Designing a minibinder against the bacterial Clp protease proteolytic subunit

An arginine stands out in the middle of this site on the target, the proteolytic subunit of a bacterial ATP-dependent Clp protease. To one side lie a glycine-rich loop and a helical stretch of alanines and isoleucines, and to the other a mix of hydrophobic and acidic residues.

Target sequence: MFSLESEDDTPPAATAEPRNSYLEEKAFKSRTLLIFGSITDSVAADVTRRLIALDADSGDKPIDILVSSPGGHLESGDAIHDVVRFISAPVHMIGTGWVGSAATHLFLAAPRERRVCLPNTRFLIHQPSGGAGGQATDIAIQAQEIIKARQRIAHEIARETGKPIDVVLADIERDRWLSATEAVEYGLVSRIIQRKTELRPE

Starting sequence of the 83-residue minibinder: GPGETEEEREKEEEYALLDMEAFLYIEIARMAAARAARTLKKVMDGGGKDIPKLQETVELLQVARQLLNMAAATIRKMIAVLQ

Predicted structure:
């Protein structure tokens, strides 16, 4: 193991930090993190660790999260959603590429005024995926859990967008894709931005 | 008055949620029954003597029946909301 103080004044062989440590320092100082790709338990753990560290650094300065994800594991999305609301620092969500399924759920953890997207972003209002699989005796339990999850997500979308829940349930059933403009009209985001300076205008 | 309007909104919300619930019970029951049919077909194609697969078939049909009973109960709640 090598450190600045280990072996006193003997520089270690170039186990120099990879460029990742420089990028990590810049990401931390800029209070910016990414949720890109499928949401997994390892993604949730990594995002949670970063959110906790940023919040410990400042509970007042905003944190920016760029989201480009089709969704994934619903419980992992729940974990991120809840941590965003658990910490003191305000979180701004910036949609880019696509935001669907469990990613829409975690995206809605921020209030509408702190949700924005880039111009080519698409949103998918989609039922949580799930089939009746596994052992026969588990299917009824899985059905009840699927129903509870869909009810919870529908209520959240309705609450966070202002849409009536019957409209939300209809849109969930048909797997509705929304352009960035449609996402503003739906209430998923407050506005479309093109430049970083638009994120927090004076 | 205003309380009546709020109560009508709550009933519409309850109905929409019950509608989704009943639909899902029916769809999952259909999947369980279809799996039961496939499992039974495998038994019959294999000579009709696979007791574990026959037992699985029965369990899948029992689950499908349970889910359809839950759907019916949910639809009865939907009827109550309309009255």
């Amino acid at each position: 193991m090598f450190s600045l103080e280990s072996e006193d004044d003997t520089p270690p062989a170039a186990t120099a930090e990879p460029r990742n440590s420089y990028l990590e320092e810049k990401a931390f100082k800029s209070r910016t993190l990414l949720i890109f790709g499928s949401i997994t338990d390892s993604v949730a753990a990594d995002v949670t660790r970063r959110l906790i560290a940023l919040d410990a650094d400042s509970g007042d300065k905003p944190i920016d999260i760029l989201v480009s994800s089709p969704g994934g594991h619903l419980e992992s999305g729940d974990a991120i959603h809840d941590v965003v609301r658990f910490i003191s620092a305000p979180v701004h969500m910036i949609g880019t590429g696509w935001v669907g399924s469990a990613a829409t759920h975690l995206f809605l953890a921020a209030p509408r005024e702190r949700r924005v997207c880039l111009p080519n972003t698409r949103f998918l209002i989609h039922q949580p995926s799930g089939g009746a699989g596994g052992q026969a005796t588990d299917i009824a339990i899985q059905a009840q859990e699927i129903i509870k999850a869909r009810q919870r997500i529908a209520h959240e979308i309705a609450r966070e967008t202002g849409k009536p829940i019957d409209v939300v349930l209809a849109d969930i059933e048909r797997d509705r894709w929304l352009s960035a403009t449609e996402a503003v009209e739906y209430g998923l985001v407050s506005r479309i931005i093109q430049r970083k300076t638009e994120l927090r205008p004076e | 008055g205003p309380g009546e309007t709020e109560e009508e909104r709550e009933k519409e919300e309850e109905y929409a949620l019950l509608d989704m619930e009943a639909f899902l019970y029916i769809e999952i029951a259909r999947m369980a029954a279809a799996r039961a049919a496939r499992t039974l077909k495998k038994v019959m194609d294999g000579g009709g003597k696979d007791i574990p697969k026959l037992q699985e078939t029965v369990e899948l049909l029992q689950v499908a029946r349970q889910l359809l009973n839950m759907a019916a109960a949910t639809i009865r709640k939907m009827i109550a909301v309309l009255q």

All structures and effects described here come from computation, and none has been measured experimentally. Each variant makes one edit to the incumbent, the best design so far.

Q: What does F23K, in the binder's first helix, do to the starting design?

A: It is predicted to improve binding greatly. With Phe23 the binder has no reliable placement on the target, whereas Lys23 forms a salt bridge with target Glu173. Pairing opposite charges probably helps fix the helix in position. This variant becomes the incumbent.

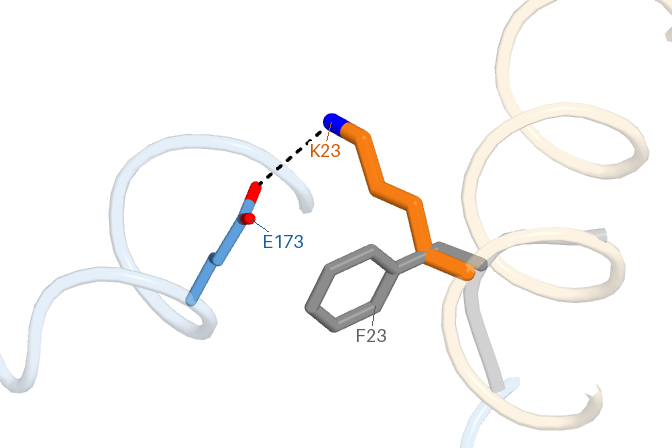
F23K is shown with target Glu173, with the old side chain in gray, the new one in orange and the target in blue. The close-ups each come from a single predicted structure, whose polar contacts are dashed; the text follows the consensus of the predictions, so the two can differ.

Q: How does K23Y, a tyrosine at the same position, compare?

A: Predicted affinity is lower. The salt bridge to target Glu173 disappears, and Tyr23 finds no lasting partner. Binder Leu24 also loses target Ile146, while binder Glu12 comes near the similarly charged target Asp166. An aromatic ring seems a poor substitute for positive charge here, so Lys23 stays.

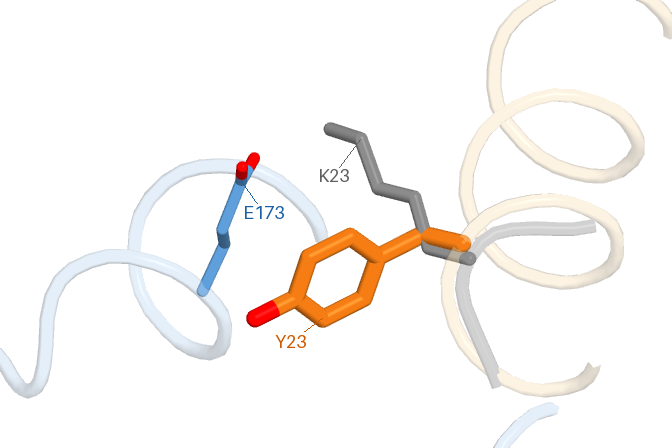
K23Y is shown with target Glu173.

Q: What follows from R35H, farther along the first helix?

A: The edit is predicted to destabilize the complex severely. Binder Arg35 hydrogen-bonds to the backbone of target Ala132 and Gly134, and with histidine no convincing bound arrangement emerges. The shorter side chain may be unable to reproduce those bonds to the loop. Arg35 is kept.

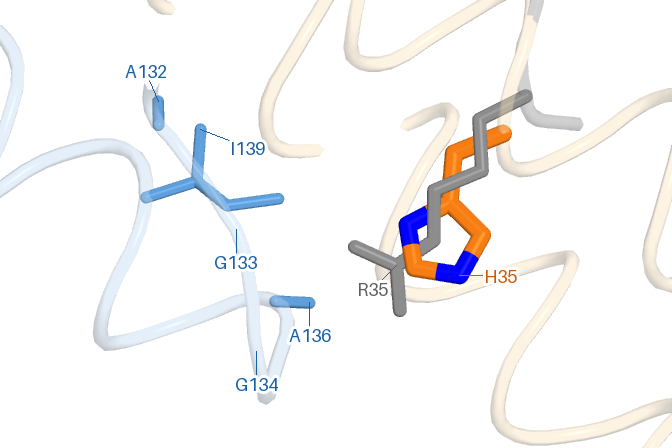
R35H appears with target Ala132, Gly133 and Gly134.

Q: In the second helix, what is the effect of L60M?

A: Predicted affinity is far lower. Binder Leu60 rests against target Ala136, but the methionine variant cannot be placed with confidence. Both side chains are hydrophobic, so leucine's branched shape may matter, although that contact hardly explains so large a loss. Leu60 remains.

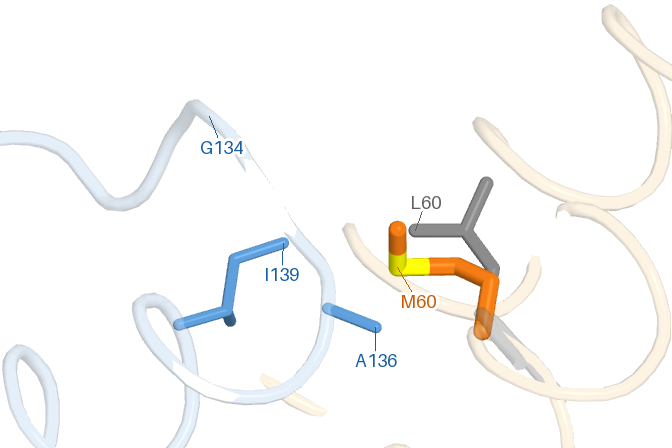
L60M is drawn with target Gly134, Ala136 and Ile139.

Q: How does Y25K fare in the middle of the first helix?

A: It is predicted to impair binding greatly. Binder Tyr25 lies against target Ala143 and Ile147, and with lysine the binder's position becomes uncertain. A charged group is probably costly to bury against this nonpolar patch. The incumbent stands.

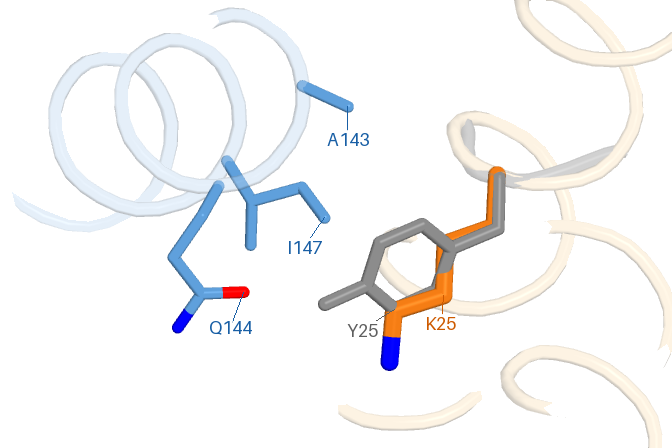
Y25K is shown with target Ala143, Gln144 and Ile147.

Q: What happens when R35V puts a small hydrophobic residue in the first helix?

A: Predicted affinity is much lower. The variant has no dependable docking geometry, and valine's side chain cannot donate the hydrogen bonds that Arg35 makes to target Ala132 and Gly134. It is probably also too short to compensate by packing. The edit is dropped.

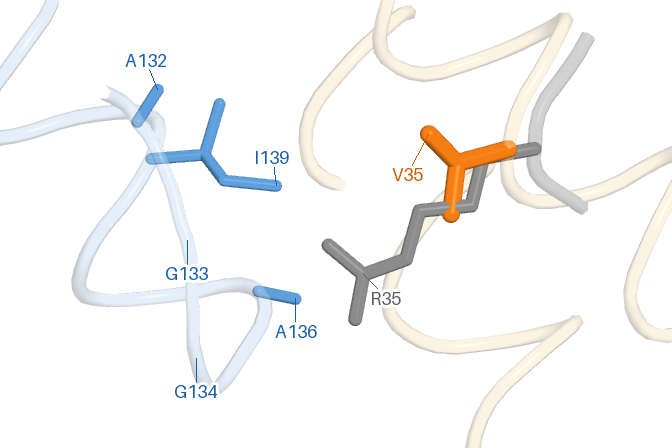
R35V appears with target Ala132, Gly133 and Gly134.

Q: Does Y25L, exchanging a first-helix ring for a branched chain, make a difference?

A: Predicted affinity is about the same. Leu25 keeps tyrosine's contact with target Ile147 but gives up Ala143. Set beside the lysine result, this suggests that hydrophobic character matters more here than the ring itself. The incumbent retains Tyr25.

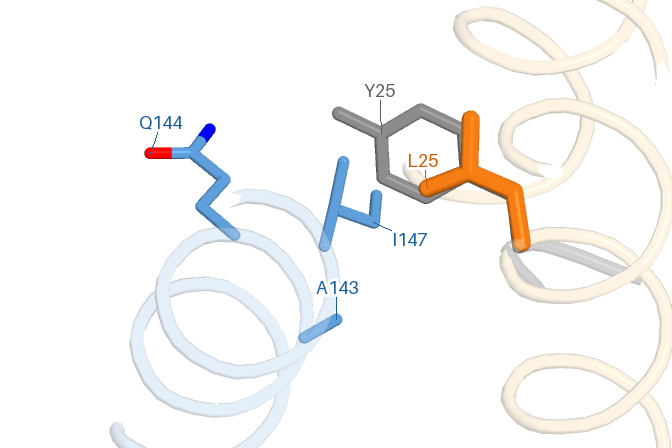
Y25L is drawn with target Ala143, Gln144 and Ile147.

Q: What does L67Y do in the second helix?

A: It is predicted to destabilize the complex strongly. Binder Leu67 sits against target Ala140, while the tyrosine variant settles into no trustworthy pose. Alanine lets a neighbouring helix approach closely, which may leave too little room for a bulky ring with a polar tip. Leu67 stays.

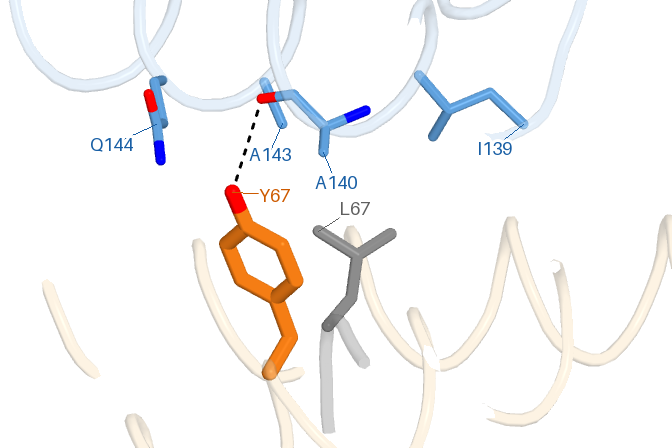
L67Y is shown with target Ile139, Ala140, Ala143 and Gln144.

Q: How does the first helix respond to M20Q?

A: The edit is predicted to impair binding. Binder Met20 touches target Arg150, Gln151 and Leu169, whereas Gln20 keeps Arg150 and Leu169 but loses Gln151. Although similar in length, a polar amide probably fits this partly nonpolar surface less well than methionine's thioether. Met20 is retained.

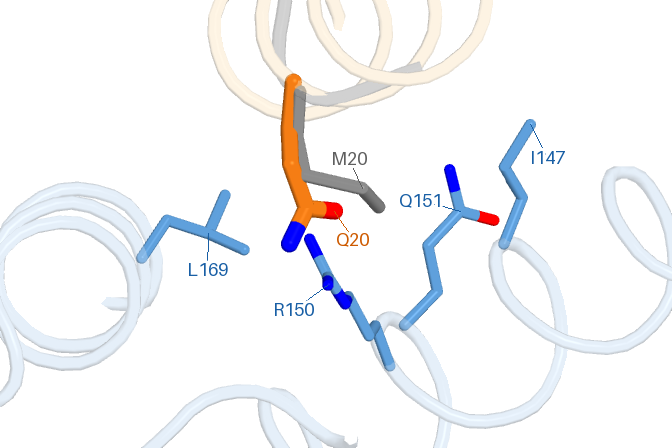
M20Q appears with target Arg150, Gln151 and Leu169.

Q: What comes of E12R, a charge reversal early in the first helix?

A: It is predicted to stabilize the complex greatly. Glu12 has no consistent target partner, but Arg12 lies against target Asp166 and forms a salt bridge with it. This attraction apparently outweighs the new proximity of binder Glu13 to that same acid. Arg12 joins Lys23 in the incumbent.

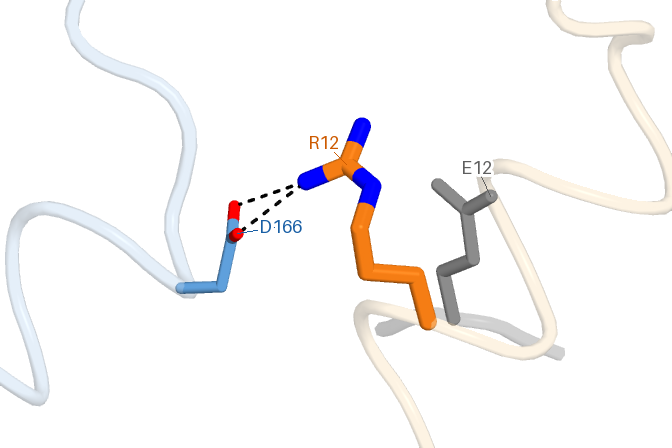
E12R is drawn with target Asp166.

Q: What is the result of L17F, also in the first helix?

A: Predicted affinity is essentially unchanged. Leu17 contacts target Leu169, and Phe17 additionally reaches Gln151, His155 and Ile165. However, binder Met20 loses Leu169, and binder Asp19 approaches the like charge of target Glu173, even as binder Glu13 moves clear of target Asp166. The gains and losses may cancel, and Leu17 remains.

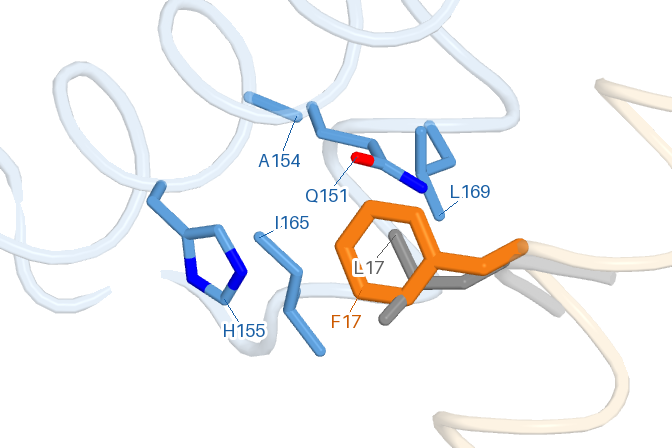
L17F is shown with target Gln151, His155, Ile165 and Leu169.

Q: How does L24T, a smaller and more polar residue midway along the first helix, perform?

A: Predicted affinity is higher. Leu24 contacts target Ile146 and Ile147. Thr24 gives up Ile146, keeps Ile147 and adds a hydrogen bond to target Arg150, while binder Met31 gains contact with target Gly130. With both a methyl and a hydroxyl, threonine seems suited to this border between nonpolar and charged surface. The edit is carried forward.

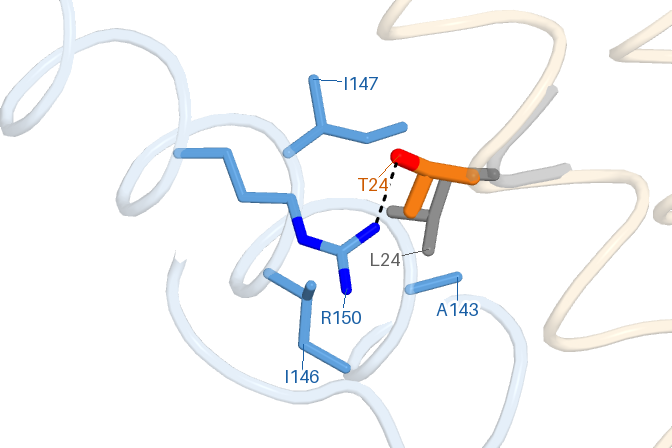
L24T appears with target Ile146, Ile147 and Arg150.

Q: What if T24D places an acid at that position?

A: The edit is predicted to impair binding sharply. Asp24 still touches target Ile147 and replaces the hydrogen bond to Arg150 with packing and a salt bridge. Yet binder Glu27 loses its own bridge to Arg150, and binder Tyr25 and Met31 lose target Ala143 and Gly130, respectively. Aspartate may compete for the arginine and shift the helix. Thr24 stays.

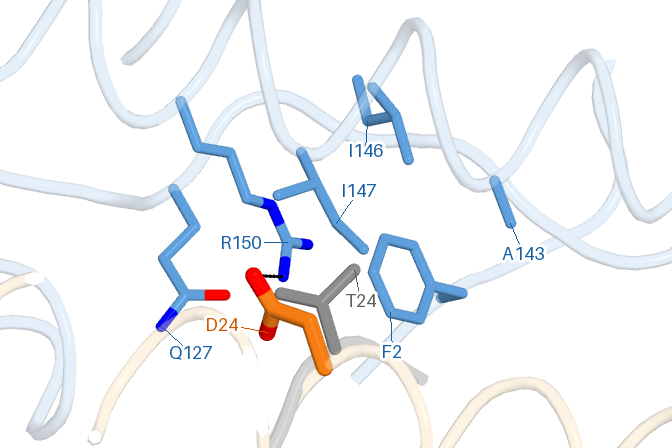
T24D is drawn with target Ala143, Ile147 and Arg150.

Q: How does R35F, an aromatic edit late in the first helix, turn out?

A: It is predicted to destabilize the complex. Phe35 trades arginine's backbone hydrogen bonds for packing against target Ala132, Gly133 and Ile139. Elsewhere, binder Thr24 and Ile28 reach target Ile146 and Gly130, respectively, and binder Tyr25 hydrogen-bonds to target Gln144, which binder Met70 no longer touches. The added packing may explain a milder loss than with histidine or valine, but Arg35 is kept.

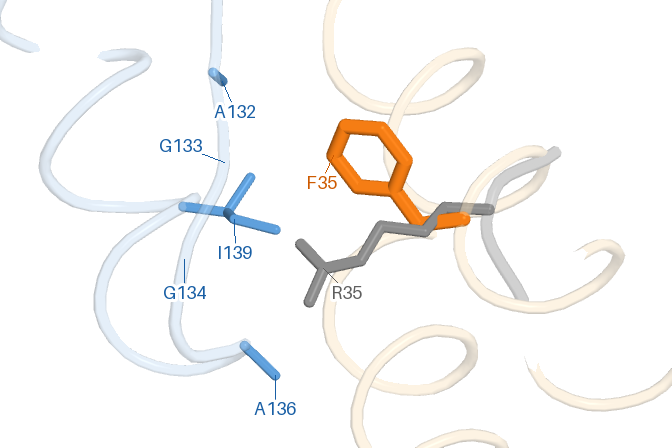
R35F is shown with target Ala132, Gly133, Gly134 and Ile139.

Q: What does removing a second-helix charge with E59Q do?

A: Predicted affinity stays roughly level. Glutamate and glutamine both merely graze target Ala136, so the charge appears to contribute little. Binder Val63 loses its contact with Ala136 at no evident cost. The edit is not adopted.

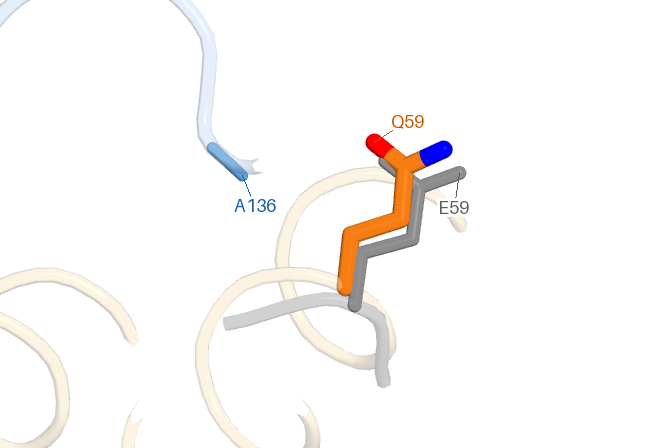
E59Q appears with target Ala136.

Q: And what of E59D, which keeps that charge on a shorter side chain?

A: It is predicted to leave binding much as it is. Asp59, like Glu59, only brushes target Ala136, and binder Val63 again loses that alanine. The position seems peripheral, and Glu59 remains.

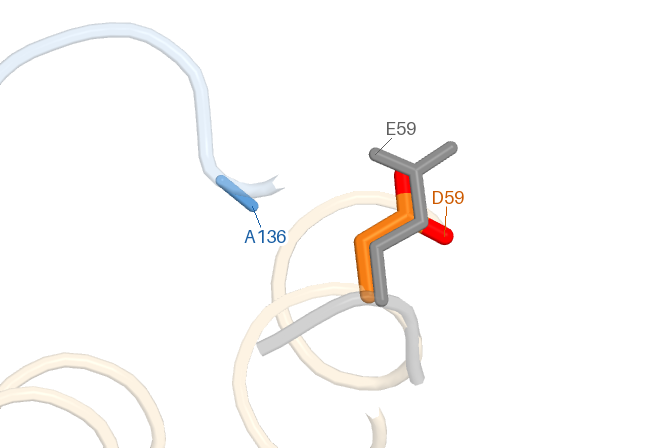
E59D is drawn with target Ala136.

The best design overall combines E12R, F23K and L24T. Its interface is modelled with confidence, and its predicted affinity is far higher than that of the start.

Final sequence: GPGETEEEREKREEYALLDMEAKTYIEIARMAAARAARTLKKVMDGGGKDIPKLQETVELLQVARQLLNMAAATIRKMIAVLQ

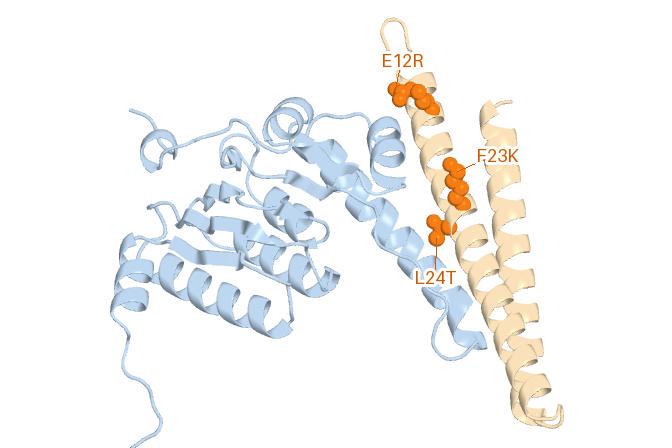
The whole final complex shows the target in pale blue and the binder in pale orange, with the side chains changed by E12R, F23K and L24T as orange spheres.

For this target, the predictions favor positive side chains at binder positions 12 and 23, facing target Asp166 and Glu173, and an arginine at 35 to hydrogen-bond with the loop backbone. Around target Arg150 they favor methionine at 20 and a small, neutral hydrogen-bonding residue at 24, with binder Glu27 supplying the salt bridge. The target's alanine and isoleucine surface is best matched by tyrosine or leucine at 25 and leucines at 60 and 67. Position 59 tolerates the conservative edits tried, and a larger ring at 17 brings no net gain.

The predictions disfavor aromatic residues at 23, lysine at 25, glutamine at 20, aspartate at 24, methionine at 60, tyrosine at 67 and every replacement tried for Arg35. A new contact is best judged together with the neighbouring contacts it disturbs.